# Design review: a minibinder for a Streptomyces TetR/AcrR regulator

The target was a TetR/AcrR family transcriptional regulator C-terminal domain-containing protein from an unclassified Streptomyces; the sequence used may represent just one domain.

Target sequence: MNTVLWHIRTKDRLLGLMADSVLGEVDLEDLPGDWREQAAELLRRLRQAMLGHRDGALLVAGTFPVEPNTPAFSERLVTLLFEGCPTRKSAAWTSWSLFCFTLGLVQEEQATPAEFHDRLRETLDEQHFPGRQSVLEDYVSIDYGERFDFGIEQILHSAPATKPRPQTAK

The site was a mostly helical surface near the start of this sequence, with a hydrophobic patch bordered by polar and charged side chains. The binder was a 79-residue minibinder.

Starting design: MNEKILKRGMKFLRKNLGAAKYSDKQLRYLVEIAMRIFEREFGGEPDDEEDIEILLQILEAMVKVLDDDDDDDDEDDDD

Predicted starting complex, target first:
Amino acid sequence: MNTVLWHIRTKDRLLGLMADSVLGEVDLEDLPGDWREQAAELLRRLRQAMLGHRDGALLVAGTFPVEPNTPAFSERLVTLLFEGCPTRKSAAWTSWSLFCFTLGLVQEEQATPAEFHDRLRETLDEQHFPGRQSVLEDYVSIDYGERFDFGIEQILHSAPATKPRPQTAK
Amino acid sequence: MNEKILKRGMKFLRKNLGAAKYSDKQLRYLVEIAMRIFEREFGGEPDDEEDIEILLQILEAMVKVLDDDDDDDDEDDDD
């Protein structure tokens, strides 16, 4: 009996179970539109699940290599990508790109201290970095929702050459 | 049934966490996680007061793990 409580109390074990529960909140049903829209909505639901927890992205990232292949989420996502990706390798690696981008952006949103943007602006005032300076307003944007939508769309549109079935005229 | 235990767990968390740091939705998540851990380890839902006390111990461990992650430990690890 006492070993059961000790087993549950290990940091890695608890973190893994907590991360799995965050992924378990993602509703995998009723995804609208075509495969791109469905994949984007699935990742949007993952983003919302992590944002619902104080450090949800850090929690999920810290345990993901150990616990999940959260089989239900991963299966749903990779299966959607079969419709748009020409190979199984492309579908698998696109799913990882979507997942890692989502984790990284939510983690930035949840972990960035208030003064970080001011420090970033200071580095953009140096004349050695004219490229960064030329995009200053967009570079320091804190509209994480818009950045999320942009990044997901970029990844889904950059999927390797696909041959969607042509629509038949009726 | 689950709602009664969920309410007990959330009350415990409000008392032991800064209530201003966590929304009710976030506290519900933590209690649901603890109940899932209990079910996995003991084969059923928490039912009696002994089970609820175990659930509260799981919740206390989760709080401690979350507080450790909030401490940006110094790089002064002597690994």

The binder's second and third helices initially covered the target's Leu14, Leu15, Leu17 and Met18, using Ile33, Ile37, Met62, Val65 and Leu66. At the edges, binder Arg36 hydrogen-bonded to target Ser21, and binder Glu41 formed a salt bridge with target Arg13.

All structures and binding effects here were computed rather than measured, so they may be mistaken. Every substitution was in the binder. Each design was built from and compared with the working design, the best up to that point, and its substitutions were kept only if it took over that role.

## 1. Ile37→Val + Gln57→Met + Met62→Leu

Ile37→Val + Gln57→Met + Met62→Leu ranked lower than the starting design. Ile37 in helix 2 had rested against target Leu17, Met62 in helix 3 had covered target Leu14 and Met18, and Gln57 had only grazed target Leu5. The variant could not be placed reliably on the target. Valine and leucine have less reach than the residues they replaced, which may have loosened the hydrophobic fit.

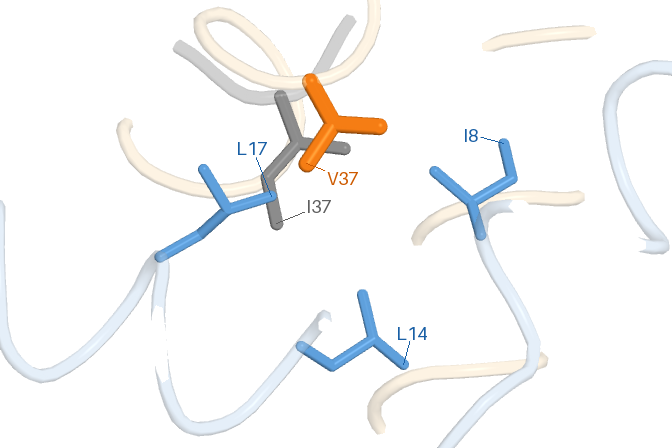
Ile37→Val near target Ile8, Leu14 and Leu17, with the old side chain gray, the new one orange and the target's residues blue. Only one of the repeated predictions is pictured each time, with dashes for its possible hydrogen bonds; the discussion ignores those that don't recur across predictions.

## 2. Lys21→Leu + Arg36→Lys + Ile54→Leu

The combination Lys21→Leu + Arg36→Lys + Ile54→Leu also ranked lower, and its binding position was uncertain. Lys21 and Ile54 had been marginal contacts, near target Arg54 and Leu5 respectively, whereas Arg36 had hydrogen-bonded to target Ser21. Lysine keeps the charge but lacks arginine's broad hydrogen-bonding head, making that substitution a plausible, though unisolated, cause.

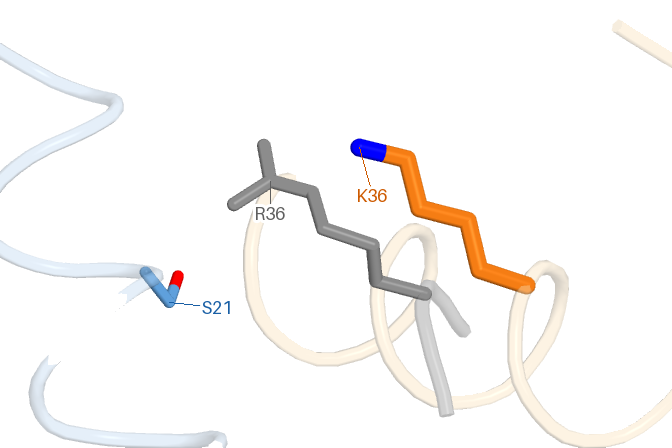
Arg36→Lys beside target Ser21.

## 3. Tyr22→Trp + Ile33→Tyr

Tyr22→Trp + Ile33→Tyr was predicted to destabilize the complex. Tyr22, in a loop, had leaned on target Arg54, and Ile33 in helix 2 had sat against target Met18 and Ser21. Both replacements added rigid aromatic bulk that may have been hard to accommodate, but no dependable arrangement emerged to show this.

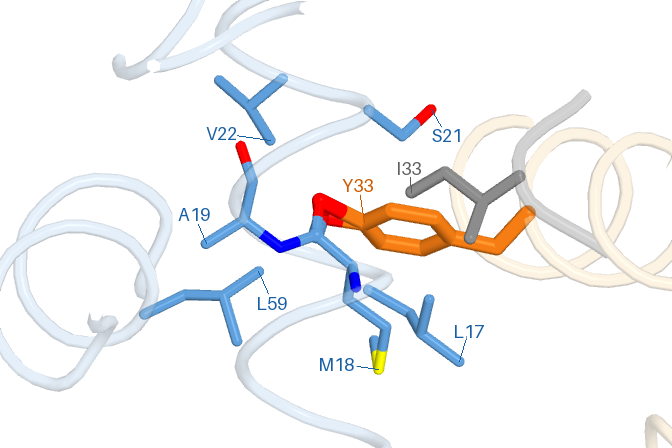
Ile33→Tyr among target Leu17, Met18, Ser21 and Val22.

## 4. Ile33→Val + Ile58→Phe + Asp70→Leu

With Ile33→Val + Ile58→Phe + Asp70→Leu, the binder ranked lower and could not be docked with confidence. Valine offered less surface for target Met18 and Ser21, while phenylalanine enlarged a helix 3 residue that had just brushed target Ile8. Asp70 had no lasting target contact. Either change of size could have disturbed the fit.

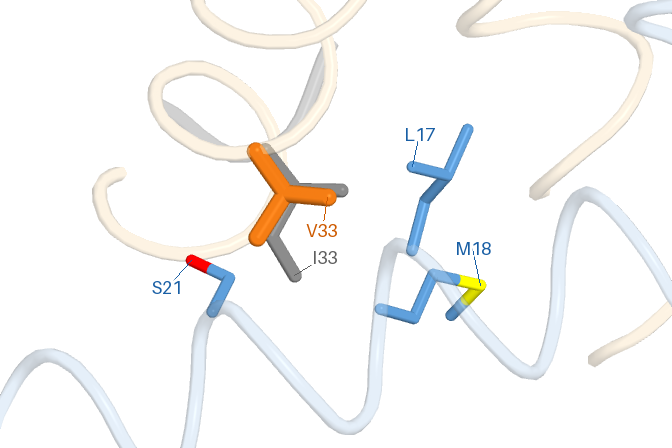
Ile33→Val, laid onto the earlier design's pose, with target Leu17, Met18 and Ser21.

## 5. Ile33→Glu + Ile37→Tyr

Ile33→Glu + Ile37→Tyr ranked below the working design. The two isoleucines had covered target Leu17, Met18 and Ser21, and the variant's placement was unresolved. Burying a carboxylate beside methionine is generally costly, and tyrosine is much larger than isoleucine, so both substitutions may have suited this patch poorly.

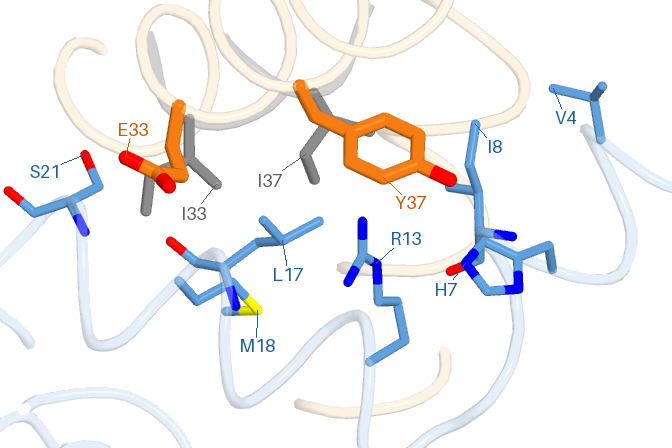
Ile37→Tyr and Ile33→Glu, laid onto the earlier design's pose, near target Arg13, Leu17, Met18 and Ser21.

## 6. Ile33→Met + Leu66→Gln

Ile33→Met + Leu66→Gln ranked far higher and became the working design. Met33 kept the contacts with target Met18 and Ser21 and also reached target His53, as a long, flexible, unbranched side chain can. Gln66 in helix 3 still lay against target Met18, but brought a polar tip to the edge of the patch.

Elsewhere, binder Glu41 gained contact with target Leu17, Arg36 lost its packing against target Ser21, and Lys21 came close to the similarly charged target Arg54. The added reach at position 33 may have helped, but the gain belonged to the pair.

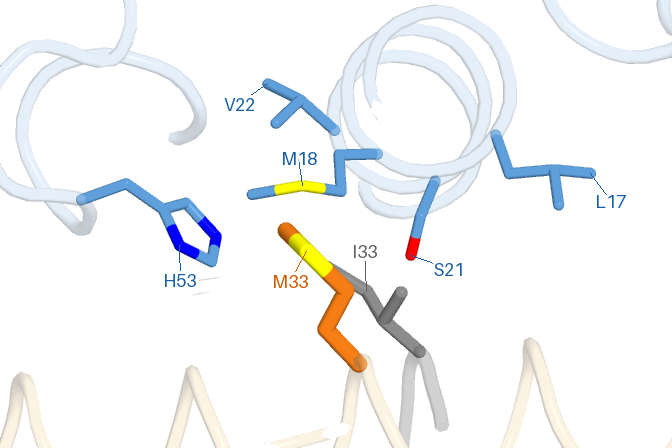
Ile33→Met with target Leu17, Met18, Ser21, Val22 and His53.

## 7. Lys21→Gly

Lys21→Gly left the ranking essentially unchanged and was not kept. Glycine removed the positive charge near target Arg54 and made only glancing contact. The repulsion at this loop position was probably too weak to matter.

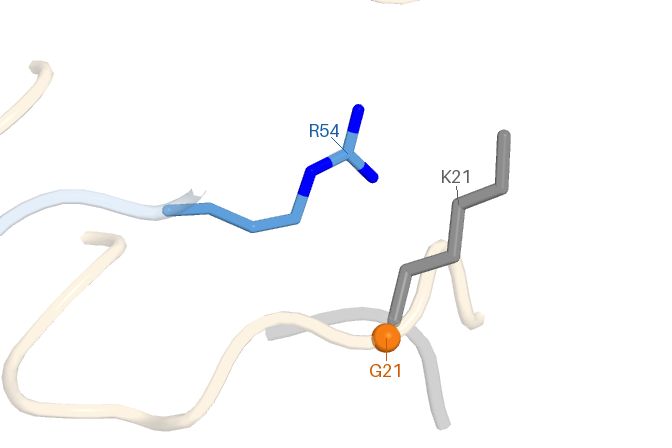
Lys21→Gly beside target Arg54.

## 8. Arg40→His + Gln66→Glu

The pair Arg40→His + Gln66→Glu was predicted to destabilize the complex. Arg40 in helix 2 had touched target Leu17 and formed salt bridges with target Asp20 and Glu67; histidine offered only a hydrogen bond to Glu67. Glu66 stayed against target Met18 and gained a salt bridge to target Arg54, but also approached target Asp55. That repulsion, or the cost of a charge beside the hydrophobic patch, may have outweighed the new bridge, although the substitutions were not separated.

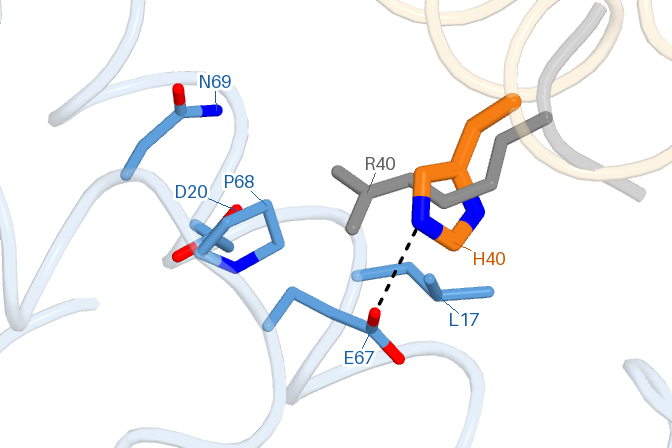
Arg40→His with target Leu17, Asp20 and Glu67.

## 9. Ile37→Phe + Gln66→Asn + Asp67→Thr

Ile37→Phe + Gln66→Asn + Asp67→Thr ranked far lower, with no trustworthy binding position. Ile37 had been fitting against target Leu17 and Met18, Gln66 against Met18, and Asp67 had paired with target Arg54. The variant added a ring at the first position, shortened the second and removed the charge from the third. Crowding at position 37 was one possible explanation.

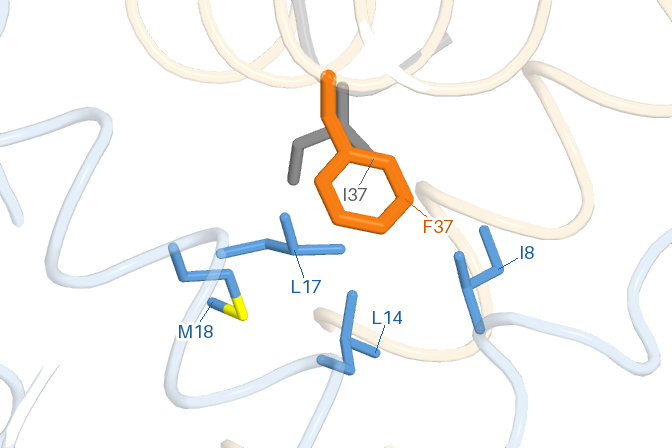
Ile37→Phe, laid onto the earlier design's pose, among target Ile8, Leu14, Leu17 and Met18.

## 10. Ile37→Arg + Glu41→Ala

A large predicted destabilization followed Ile37→Arg + Glu41→Ala, and the model could not settle on a placement. Arginine put a charge where isoleucine had met target Leu17 and Met18. Alanine could neither replace Glu41's salt bridge to target Arg13 nor match its reach toward Leu17. Both were plausible costs.

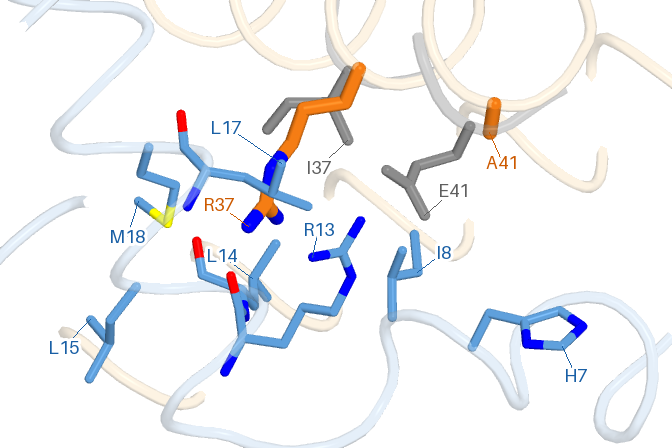
Ile37→Arg and Glu41→Ala, laid onto the earlier design's pose, near target Arg13, Leu14, Leu17 and Met18.

## 11. Asp68→Glu

Asp68→Glu ranked level with the working design and was set aside. Aspartate, in the loop after helix 3, had scarcely reached target Lys11, while the longer glutamate formed a salt bridge with it. Binder Phe42 also picked up target Thr3. Salt bridges at an interface's edge compete with water, which may explain why this one brought no benefit.

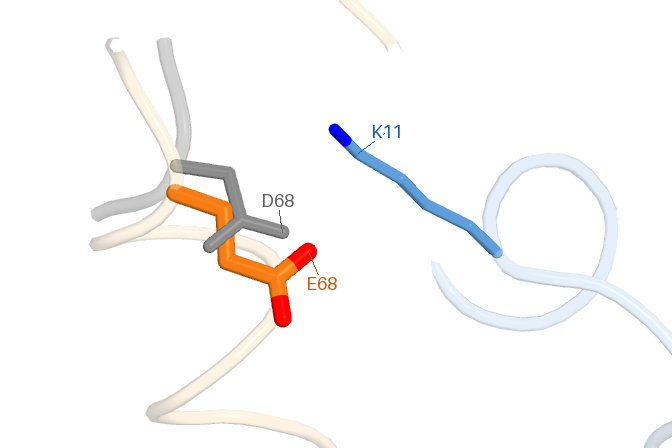
Asp68→Glu beside target Lys11.

## 12. Tyr29→Ala

On its own, Tyr29→Ala was predicted to stabilize the complex, and it was carried forward. Tyrosine in helix 2 had pressed against target Gly52 and His53, whereas alanine only skimmed them. Reduced contact did not itself explain the gain. The ring may have crowded this target loop, or alanine's strong helical preference may have helped the binder hold its shape.

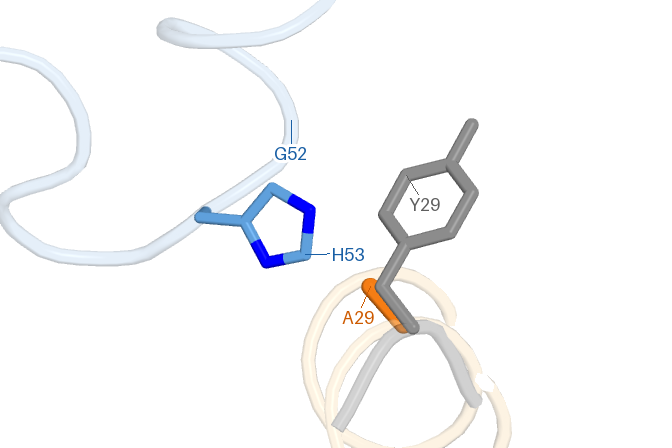
Tyr29→Ala next to target Gly52 and His53.

## 13. Met10→Leu + Val65→Ile + Asp67→Asn

Met10→Leu + Val65→Ile + Asp67→Asn ranked higher and became the working design. Position 10 in helix 1 stayed clear of the target. In helix 3, Ile65 retained valine's contacts with target Lys11, Leu14 and Leu15 but not Met18, and Asn67 replaced a salt bridge to target Arg54 with a hydrogen bond.

Binder Gln26 also came to rest against target His53 and Arg54, and Arg36 against target Glu25. This suggested a better overall seating, which could not be credited to any one substitution.

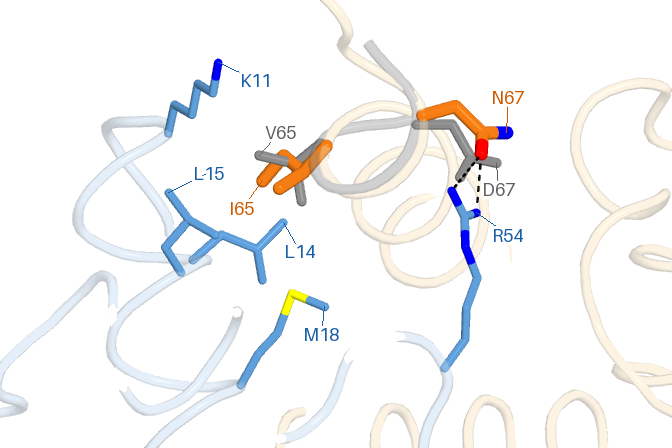
Val65→Ile and Asp67→Asn with target Lys11, Leu14, Leu15, Met18 and Arg54.

## 14. Lys21→Gly + Gln57→Glu + Asp68→Glu

The ranking held steady with Lys21→Gly + Gln57→Glu + Asp68→Glu, so none was kept. Position 21 remained at the fringe of target Arg54. Glu57 gave up glutamine's contact with target Val4 and merely grazed Thr3. This time Asp68 had the salt bridge to target Lys11, and glutamate lost it. Binder Tyr22's hydrogen bond to target Arg54 and Phe42's contact with target His7 also disappeared, suggesting that these outer interactions contributed little.

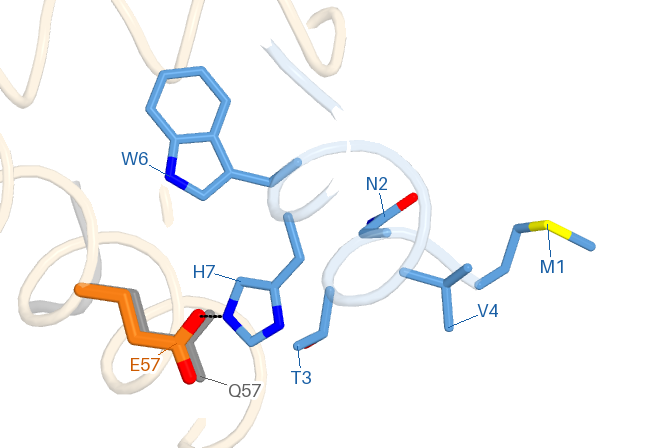
Gln57→Glu near target Thr3, Val4 and His7.

## 15. Lys21→Gly + Arg40→Gln + Asp73→Arg

Lys21→Gly + Arg40→Gln + Asp73→Arg ranked about the same and was not adopted. Gln40 traded the salt bridges with target Asp20 and Glu67 for a hydrogen bond to Glu67. Position 21 stayed marginal, and position 73 had no persistent target contact.

Binder Glu41 moved near the like-charged target Glu67, Phe42 replaced Gln57 against target Val4, and Tyr22 lost its hydrogen bond to target Arg54. Arg40's bridges thus appeared dispensable here, which pointed toward Glu66 as the likelier problem in design 8.

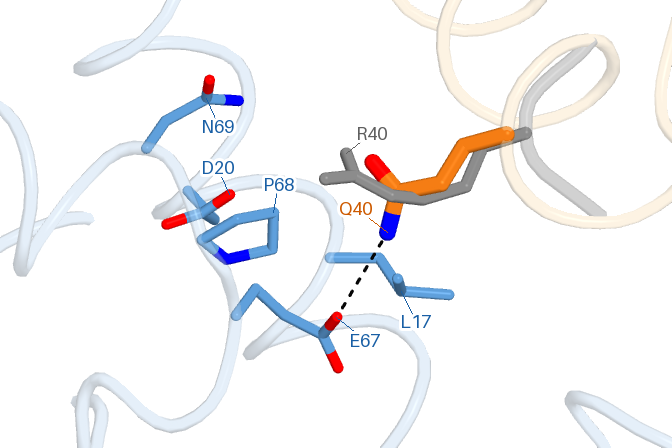
Arg40→Gln with target Leu17, Asp20 and Glu67.

## 16. Arg36→Gly + Ala61→Val + Gln66→Leu

Arg36→Gly + Ala61→Val + Gln66→Leu was predicted to destabilize the complex greatly. Glycine, which also tends to weaken helices, lost Arg36's hydrogen bond to target Ser21 and salt bridge to Glu25. Leu66 kept contact with target Met18 but lacked the hydrogen bonding that Gln66 had by then established with target Arg54.

The binder shifted. Val61 pressed on target Leu14, which alanine had only brushed, and Ile37 reached it too, while Tyr22's hydrogen bond to target Arg54, Gln26's contact with His53 and Phe42's contact with His7 were lost. The added hydrophobic contact apparently could not make up for these losses.

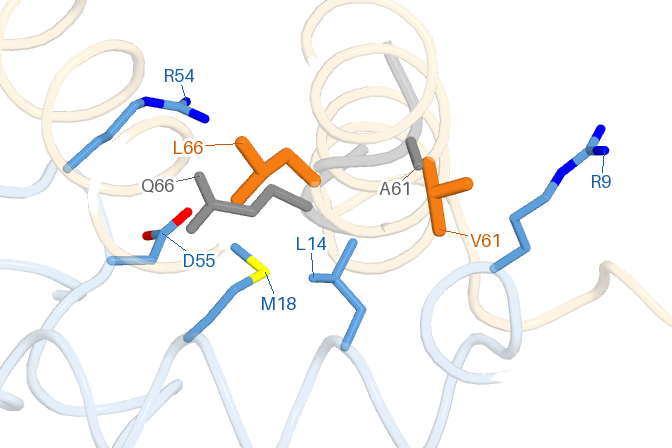
Gln66→Leu and Ala61→Val with target Leu14, Met18, Arg54 and Asp55.

## 17. Gln66→Ser

The single substitution Gln66→Ser ranked lower. Serine kept the hydrogen bond from the binder's backbone to target Arg54, but lost glutamine's contact with target Met18 and its bond to Arg54's backbone. Binder Gln26 also left target His53, and Gln57 left target Val4. Position 66 therefore seemed to need length as well as polarity.

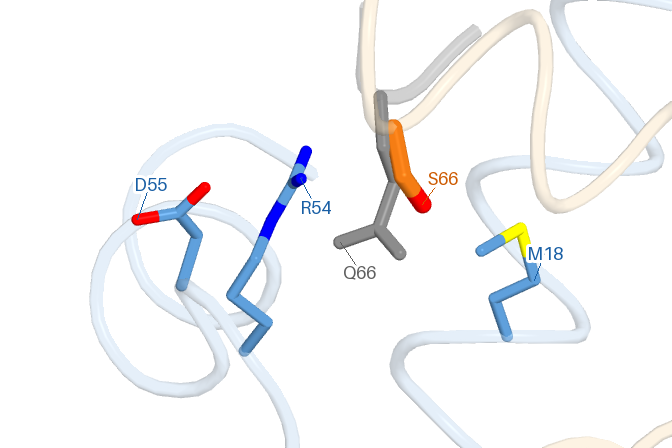
Gln66→Ser with target Met18, Arg54 and Asp55.

## What the predictions favored

Design 13 was the best overall, ranking far higher than the start, with a confidently predicted interface. It carried Met10→Leu + Tyr29→Ala + Ile33→Met + Val65→Ile + Leu66→Gln + Asp67→Asn.

Final design: MNEKILKRGLKFLRKNLGAAKYSDKQLRALVEMAMRIFEREFGGEPDDEEDIEILLQILEAMVKIQNDDDDDDDEDDDD

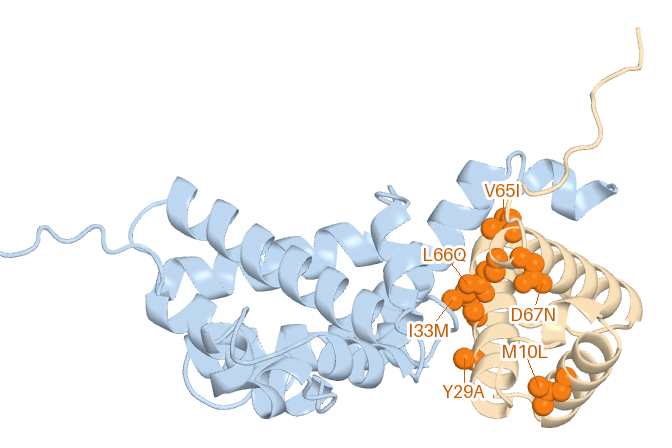
The whole final complex, with the target pale blue, the binder pale orange and the side chains that differ from the start shown as orange spheres.

The predictions favored aliphatic side chains and methionine over the target's Leu14, Leu15, Leu17 and Met18, supplied by binder Met33, Ile37, Met62 and Ile65. Designs with aromatic, charged or smaller residues at positions 33 or 37 all ranked lower, though each included other substitutions.

Beside the target's Gly52–Asp55 loop, they favored a small residue at binder position 29 and a long, neutral, polar one at 66, where glutamine could both cover target Met18 and hydrogen-bond to Arg54. These two positions had the support of single substitutions. Binder Arg36, facing target Ser21 and Glu25, and Glu41, facing target Arg13, also appeared worth keeping, on less direct evidence.

Binder positions 21, 40, 57 and 68 tolerated some changes, and salt bridges at the rim were a poor guide to ranking. The predictions argued for avoiding bulk at position 29, rings or charges in the hydrophobic center, and a short or acidic side chain at position 66.